The target is a HEPN domain-containing protein from Planctomycetia.

Target sequence, whose residues carry no prefix: MSDTRLMDLEAAWREREIEAAKLVADHPSTGLALRIYALEIRLKTLICKTLAIPFLPRQCKTHAIDELIVFTGFSSELDDPANAGIRQNWELLVDFARNRLNGIRYLPAGALDGDDLALYLSALDDPKDGVWTWLSRHP

Starting antibody Fv, with heavy (H:) and light (L:) chains each numbered sequentially: VH: QVQLQQSGPELEKPGASVKISCKASGYTFTDYHMNWVKQSHGKSLEWIGLIYPKAGVTSYNQKFRGKATLTVDKSSSTAYMDLLSLTSEDSAVYFCARTGPRPSDFGYWGSGTPVTVSS VL: DIELTQSPAIMSASPGEKVTMTCSASSSVRSVHWYQQKSGTSPKRWIYDTSNLDSGVPGRFSGSGSGNSYSLTISSVEAEDDATYYCQQSSNSPRTFGSGTKVEIK

Computed backbone of the complex, before any changes:
């Protein structure tokens, strides 16, 4: 049984955000990882909403956020010069998800540099150019 | 179009500090990361760190923590690097470099600021 | 730190020759970028994301590779190609550069 329902995805990213908020101060690597998992799940909800279907298509069962953004229908917004700051933050998070996220689970607590943490959290949450902020402007 | 104008050569004594500037023009300063790179004589390029001007958030190569401090003045579109407690090993050319559309590369480079530390 | 080893360190070529230089990473990376630096000048982005030529870069240049192994090829060198070429990665922090390949045109 592999139905991935929109309503479950909606609950799941909210749960990851709550967990991340509790962990980021004392366990920043795990907190950030949960924020990226929440981002992936949020993109999947946006895909379902764009397609107007109550479940995630099999082709969208990937962890690659740079693939998922295409299926949302919003990827072209990143090419707008007015969104250059969002584009910078998006690409930073893509690079993190591709190259560093999986390695964190094999490292001890505190392995993520504190300055890098602040950079990635800013990429998510900046009031104007945060990726999470940007995606939250969509239904 | 994009221009990064760096401050001129510095000659300093060991133990001194220096502040290097990088004035940006031709783009929205706060939208792109600004990187700093060291090039020593006979050595490859070394990434020092970056600053995201909009948030003032920095990320440093651990090798340069305590040596370099990155700041910006958004009103003048200028990035700064302070080098502290200079030694002869800090003698190099220092470049500022703005990212391209993706933050992984260095799309635009400043003219370079030579720093010479002599006893 | 991911170490990028460039080979050869120095090469000589005559105009019209094909040259290839390599960039080997100590761990797998997603892509590399290449920079050209002429004596006394700042580096210039030359090839980004492994294979994309930057604006104004002559078509005789190409980049390829994946994982641990990348290369830059000049199909038919010209006198203006006399420079040092550096590879660079940002897949892991800190960002790192290769030691450079100096191309001397006779």
């Amino acid at each position: 049984m592999s139905d991935t329902r929109l309503m479950d995805l909606e609950a799941a990213w909210r749960e990851r955000e709550i967990e991340a908020a509790k962990l980021v101060a004392d366990h920043p690597s795990t907190g950030l990882a949960l924020r990226i998992y929440a981002l992936e799940i949020r993109l999947k909800t946006l895909i379902c909403k764009t397609l107007a279907i109550p479940f995630l298509p099999r082709q969208c069962k990937t962890h690659a956020i740079d693939e998922l953004i295409v299926f949302t229908g919003f990827s072209s917004e990143l090419d707008d010069p007015a969104n250059a700051g969002i584009r910078q933050n998006w690409e930073l998070l893509v690079d993190f998800a591709r190259n560093r996220l999986n390695g964190i689970r094999y490292l001890p607590a505190g392995a993520l540099d504190g300055d890098d943490l602040a950079l990635y959290l800013s990429a998510l949450d900046d009031p104007k150019d945060g990726v999470w902020t940007w995606l939250s402007r969509h239904p | 179009q994009v221009q990064l104008q760096q401050s001129g050569p510095e000659l300093e004594k060991p133990g001194a500090s220096v502040k290097i500037s990088c004035k940006a023009s031709g783009y929205t300063f706060t939208d792109y990361h600004m990187n700093w790179v060291k090039q020593s004589h006979g050595k490859s390029l070394e990434w020092i760190g970056l600053i995201y001007p909009k948030a003032g958030v920095t990320s440093y190569n651990q090798k340069f923590r305590g040596k370099a401090t990155l700041t910006v003045d958004k009103s003048s579109s200028t990035a700064y690097m302070d080098l502290l407690s200079l030694t002869s090993e800090d003698s190099a050319v220092y470049f500022c470099a703005r990212t391209g559309p993706r933050p992984s590369d260095f799309g635009y480079w400043g003219s370079g600021t030579p720093v010479t530390v002599s006893s | 730190d991911i170490e990028l080893t460039q080979s050869p360190a120095i090469m000589s070529a005559s105009p019209g020759e094909k040259v290839t230089m390599t960039c080997s990473a100590s761990s797998s990376v997603r892509s590399v970028h290449w920079y050209q630096q002429k004596s006394g000048t700042s580096p210039k982005r030359w090839i980004y994301d492994t294979s994309n030529l930057d604006s104004g870069v002559p078509g005789r240049f190409s980049g390829s590779g994946s994982g641990n192994s990348y290369s830059l090829t000049i199909s038919s060198v010209e006198a203006e190609d006399d420079a040092t070429y550096y590879c660079q990665q940002s897949s892991n922090s800190p960002r790192t550069f290769g030691s450079g390949t100096k191309v001397e045109i006779k």

Every structure and binding outcome here is predicted by computation rather than measured.

Problem: True or false: H:L50N + H:Y52T + H:R102N is predicted to cost the starting design some of its binding.

Solution: True, and the predicted loss is large. In the starting design, CDR-H2 rests H:Leu50 against Leu119, while H:Tyr52 lies against Asn89 and hydrogen-bonds to it. In CDR-H3, H:Arg102 leans on Glu91. The mutant cannot be placed reliably on the target, so its contacts are unknown. Shorter polar side chains probably cover these surfaces poorly, but no single substitution can be blamed.

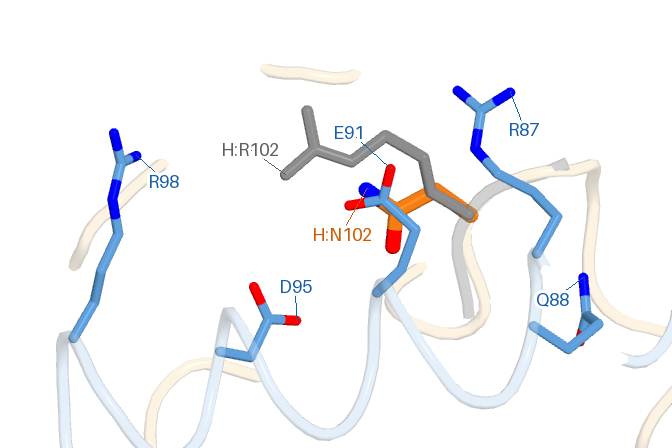
H:R102N is shown near Glu91, Asp95 and Arg98, with the old side chain gray, the new one orange and target residues blue. Dashes in these pictures mark polar contacts in a single prediction; the description keeps to bonds found in a majority of the models.

Problem: Label H:H33N as a predicted gain, loss or neutral change in binding.

Solution: Loss, and a large one, in the model. H:His33 of CDR-H1 only grazes Gln88, Asn89, Leu92 and Leu119, yet with asparagine there, no dependable pose emerges. The ring may fill space between these helical residues that a smaller amide leaves empty.

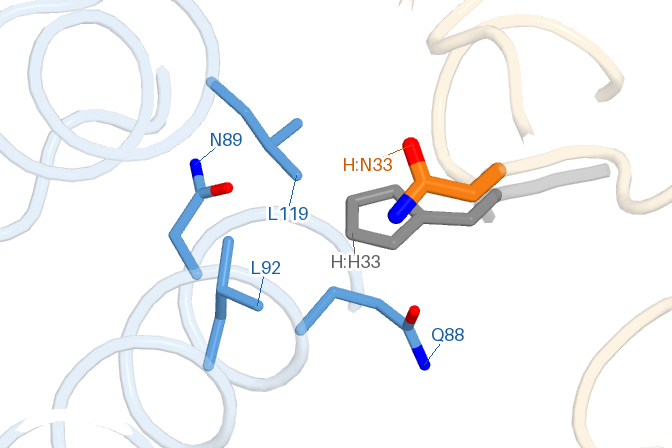
H:H33N is laid onto the earlier design's pose beside Gln88, Asn89, Leu92 and Leu119.

Problem: Does H:T58H sacrifice predicted binding strength?

Solution: Yes, predicted strength drops. H:Thr58 in CDR-H2 hardly reaches Asp115, whereas histidine settles against it and forms a hydrogen bond. L:Arg30 also gains a salt bridge with Asp66. However, H:Tyr52 loses its hydrogen bond to Asn89, which may matter more than the additions. The starting design remains the running best.

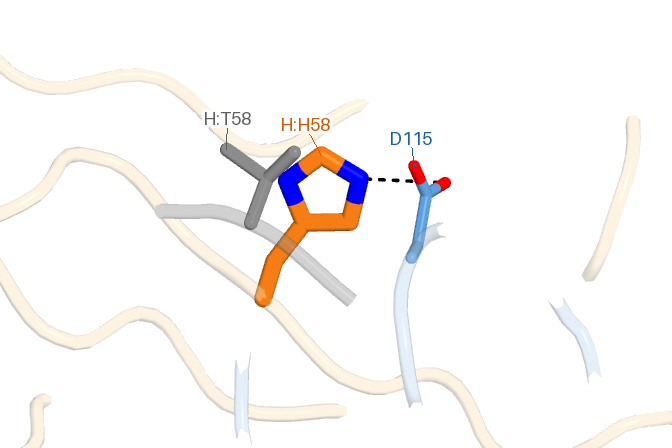
H:T58H is shown beside Asp115.

Problem: Can I order H:D105T + L:S31Y + L:D54A without worrying about losing binding?

Solution: Going by the prediction, yes: binding should improve greatly. L:Ser31 in CDR-L1 has no stable contact, but the longer tyrosine reaches Asp95 and hydrogen-bonds to it. H:Tyr52 also comes to rest on Ser122. Position H:105 in CDR-H3 and position L:54 in CDR-L2 make no lasting contact before or after, though removing their aspartates may ease the approach to a surface rich in acidic residues. The credit cannot be divided among the substitutions, and all three carry forward in the new running best.

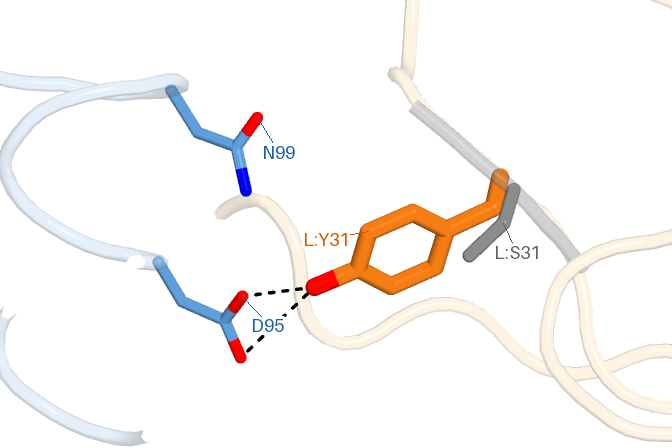
L:S31Y is shown with Asp95 and Asn99.

Problem: True or false: H:P101K is expected to cost the running best some of its binding.

Solution: True, the model has it losing binding. H:Pro101 in CDR-H3 hydrogen-bonds to Gln88 through the backbone, and lysine keeps that bond while adding nothing. The contacts do not explain the loss. One possibility is that proline's rigid ring helps hold the loop in shape.

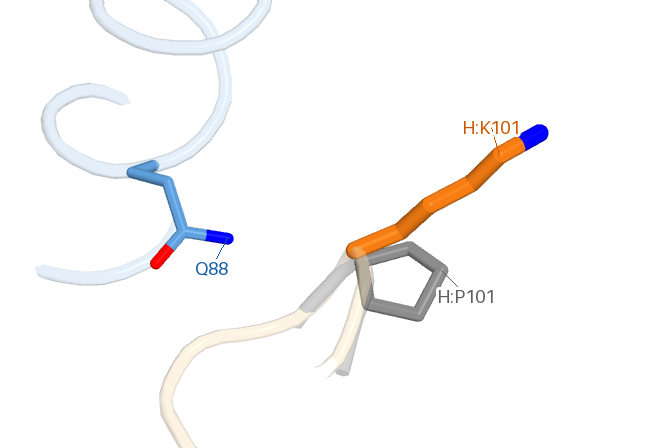
H:P101K is shown beside Gln88.

Problem: Is H:K54H a predicted gain, loss or neutral change?

Solution: A predicted loss. H:Lys54 in CDR-H2 lies against Asp126 and forms a salt bridge with Asp129, but sits near the like charge of Lys128. Histidine trades all this for a hydrogen bond to Asp126, and H:Asp31 gains a salt bridge with Lys128. Meanwhile H:Tyr52 slips off Ser122, perhaps because the histidine ring fits awkwardly nearby. The running best keeps its lysine.

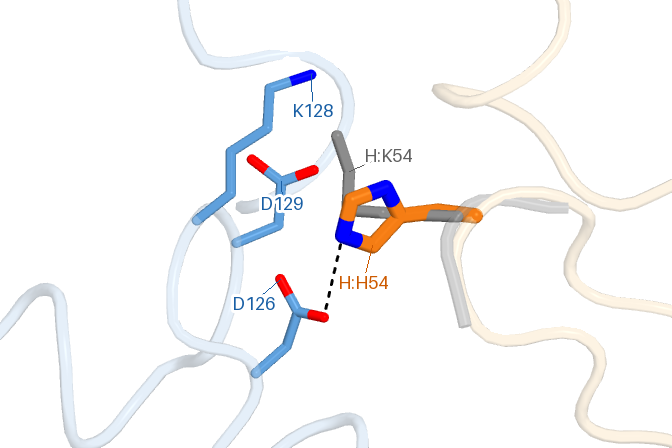
H:K54H is shown with Asp126, Lys128 and Asp129.

Problem: Does H:T58A sacrifice binding strength in the model?

Solution: Yes, modelled strength falls sharply. Threonine and alanine both merely brush Asp115, so the differences lie elsewhere. H:Pro101 loses its backbone hydrogen bond to Gln88, and H:Arg102 no longer leans on Glu91. H:Tyr52 gains contact with Asn89 and H:Lys54 escapes Lys128, apparently without making up the deficit. Since histidine also fares worse here, the branched threonine may support the shape of CDR-H2 and, through it, the seating of the whole binder.

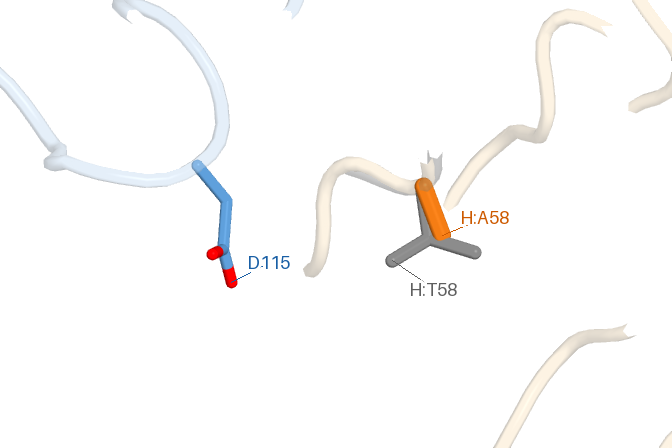
H:T58A is shown beside Asp115.

Problem: Can I order H:D31Y + H:Y32V + L:Y31F and expect to keep binding?

Solution: No, binding is predicted to drop steeply. In CDR-H1 of the running best, H:Asp31 sits against Gly85, near the like-charged Asp129, and H:Tyr32 covers Ala84 and Gln88. L:Tyr31 hydrogen-bonds to Asp95. The mutant yields no trustworthy pose. Tyrosine at H:31 may crowd the helix, valine offers less surface than the ring it replaces, and phenylalanine lacks the hydroxyl that bonds to Asp95. Any of these could contribute.

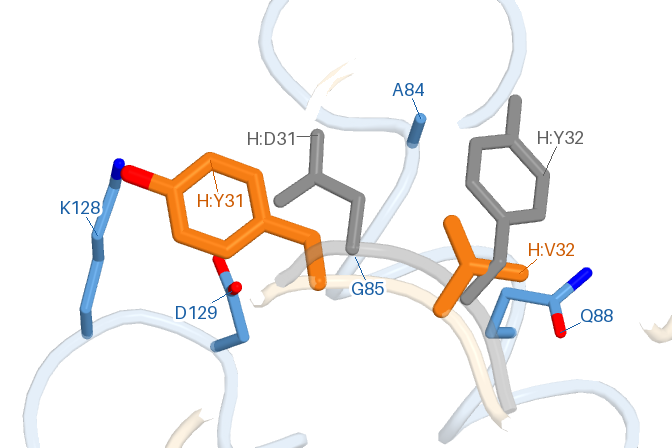
H:D31Y and H:Y32V are laid onto the earlier design's pose near Ala84, Gly85, Gln88, Lys128 and Asp129.

Problem: True or false: H:P103V would cost the binder some of its predicted binding.

Solution: True, much of the predicted binding is lost. H:Pro103 in CDR-H3 nestles against Gln88, Glu91 and Leu92. Valine stays against Gln88 and Glu91 and adds a backbone hydrogen bond to Glu91, but it loses Leu92, and the binder shifts on the target. Proline probably supplies both a snug nonpolar fit and a fixed backbone, which the new bond cannot replace.

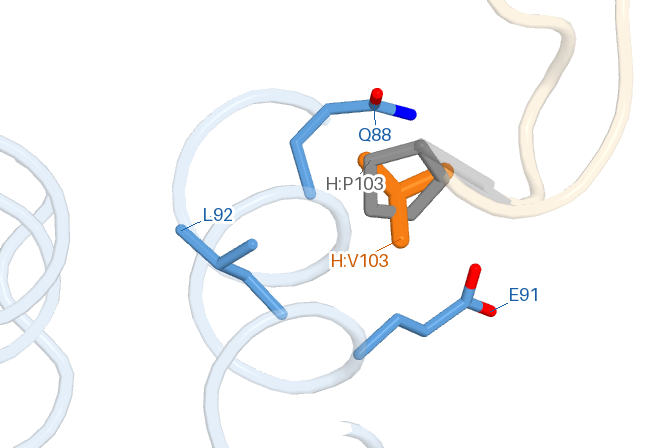
H:P103V is shown with Gln88, Glu91 and Leu92.

Problem: Label H:K54N as gain, loss or neutral for predicted binding.

Solution: Gain, according to the model. Asparagine gives up lysine's salt bridge with Asp129 and its close fit against Asp126, but it hydrogen-bonds to Asp126 and removes the repulsion from Lys128. H:Asp31 now pairs with Lys128. Histidine makes these same new bonds and fares worse, so they cannot be the whole explanation. The visible difference is that H:Tyr52 stays on Ser122, suggesting that the compact amide suits this charged loop without disturbing its neighbour. This mutant becomes the running best.

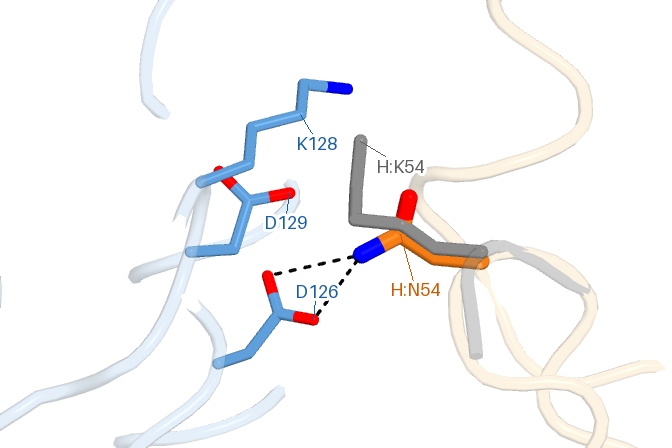
H:K54N is shown with Asp126, Lys128 and Asp129.

Problem: Does H:F106L sacrifice any computed binding strength?

Solution: No, computed strength is about the same. Neither phenylalanine nor leucine at this CDR-H3 position keeps in contact with the target, and one hydrophobic side chain seems able to stand in for the other. With no clear gain, the running best retains H:Phe106.

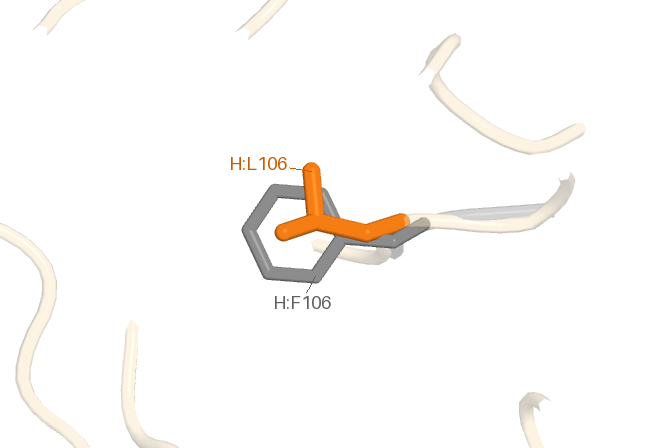
H:F106L is shown with no target residue close enough to draw.

Problem: Can I order H:R102K + H:P103R + L:S91E without expecting to lose binding?

Solution: No, the prediction is a large drop. In the running best, H:Arg102 forms salt bridges with Glu91 and Asp95, whereas lysine holds no stable contact despite having the same charge. Arginine at H:103 abandons proline's fit against Gln88, Glu91 and Leu92 and lands near the like-charged Arg87. In CDR-L3, L:Ser91 rests on Asn99, and its replacement gains a salt bridge with Arg98 and a backbone hydrogen bond to Asn99.

The neighbouring contacts rearrange too. H:Asp31 and H:His33 gain backbone hydrogen bonds to Gln88, and H:His33 meets Leu92, but H:Asp31 leaves Ala84 and Gly85, and H:Gly100 loses its bond to Gln88. Disruption of CDR-H3 is a plausible cause, consistent with H:P103V, though the substitutions are not separated here.

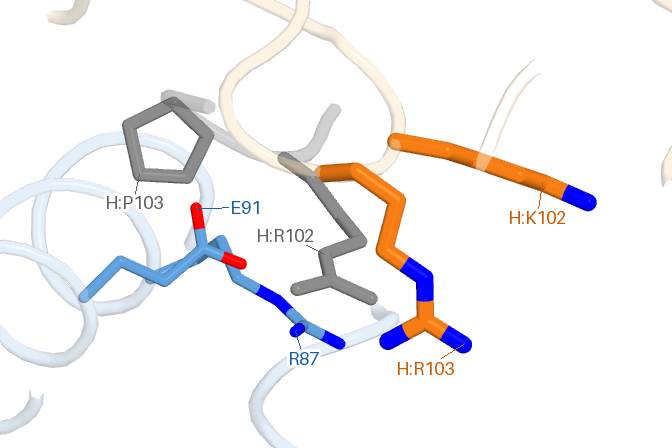
H:P103R and H:R102K are shown near Arg87 and Glu91, with the old binder laid onto the new pose.

Problem: True or false: H:Y32V + H:L50K + H:V57I is predicted to cost the binder some of its binding.

Solution: True, with a heavy predicted loss. Beforehand, H:Tyr32 covers Ala84 and Gln88, H:Leu50 meets Leu119, and H:Val57 in CDR-H2 lies against Ala118 and Leu119. Afterwards, the model finds no convincing placement. Lysine would bring a charge to a hydrophobic patch, and valine would remove an aromatic surface. Both positions also change in earlier mutants that fare badly, but never alone, so their roles remain inferred and the effect of isoleucine is unknown.

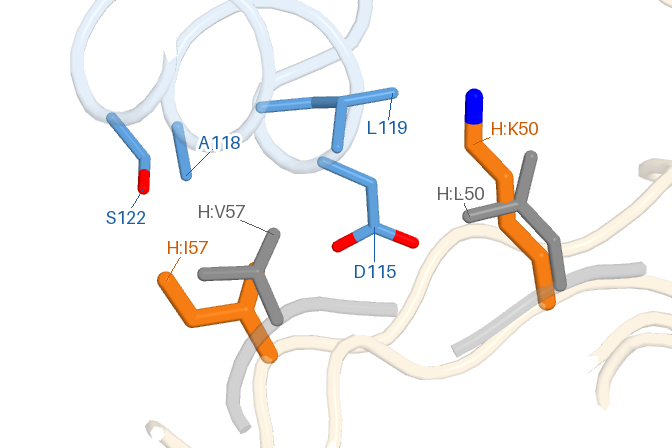
H:V57I and H:L50K are laid onto the earlier design's pose near Asp115, Ala118, Leu119 and Ser122.

Problem: Label H:H33Y as a gain, loss or neutral change in modelled binding.

Solution: A modelled gain. Where histidine only skims Gln88, Leu92 and Leu119, tyrosine presses against them and hydrogen-bonds to Asn89. Together with the large loss for asparagine, this suggests a pocket that rewards filling, with nonpolar walls for a ring and a polar partner for a hydroxyl. The substitution joins the running best.

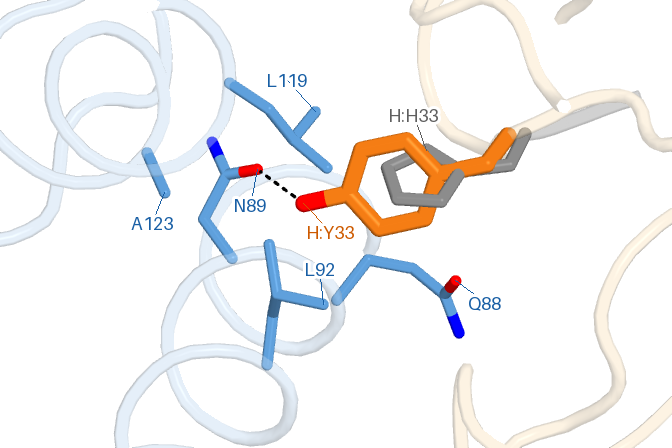
H:H33Y is shown among Gln88, Asn89, Leu92, Leu119 and Ala123.

The best design overall carries H:H33Y + H:K54N + H:D105T + L:S31Y + L:D54A. It has a confidently modelled interface and is predicted to bind far better than the starting design.

Final sequence: VH: QVQLQQSGPELEKPGASVKISCKASGYTFTDYYMNWVKQSHGKSLEWIGLIYPNAGVTSYNQKFRGKATLTVDKSSSTAYMDLLSLTSEDSAVYFCARTGPRPSTFGYWGSGTPVTVSS VL: DIELTQSPAIMSASPGEKVTMTCSASSSVRYVHWYQQKSGTSPKRWIYDTSNLASGVPGRFSGSGSGNSYSLTISSVEAEDDATYYCQQSSNSPRTFGSGTKVEIK

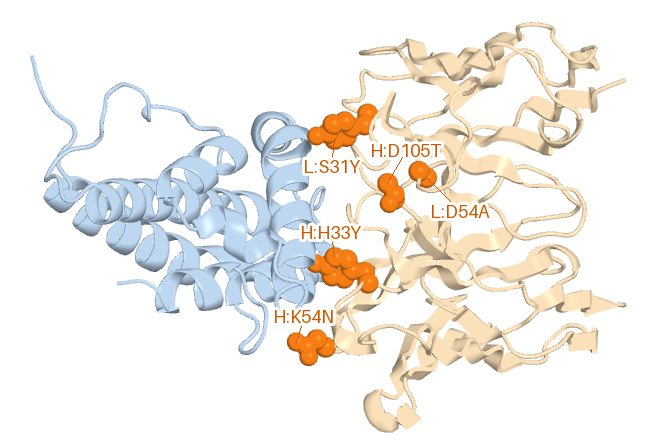
The whole final complex is shown with the target pale blue, the binder pale orange and side chains that differ from the start as orange spheres.

Against this target, the predictions favor an interface carried mainly by the heavy chain. Tyrosine at H:33 fills the space among Gln88, Leu92 and Leu119, and it shares Asn89 as a hydrogen-bond partner with H:Tyr52. H:Tyr32 covers Ala84 and Gln88, while H:Leu50 and H:Val57 give Leu119 nonpolar company. CDR-H3 does best with prolines at H:101 and H:103 and with the hydrogen bonds from H:Thr99, H:Gly100 and H:Pro101 to Gln88 intact.

Around this core, the predictions favor matched polar groups: H:Arg102 with Glu91 and Asp95, H:Asp31 with Lys128, the small neutral H:Asn54 with Asp126, and framework H:Arg65 with Asp113 and Asp115. H:Thr105, L:Tyr31 and L:Ala54 are supported only as a set, and the bond from L:Tyr31 to Asp95 is not among the final model's contacts.

The predictions argue against shrinking H:33, putting histidine at H:54, or replacing H:Thr58 or either proline. Less certainly, they also discourage polar or charged residues at H:50 and the loss of the rings at H:32 and H:52. A new hydrogen bond or salt bridge tends to help only when the surrounding fit survives.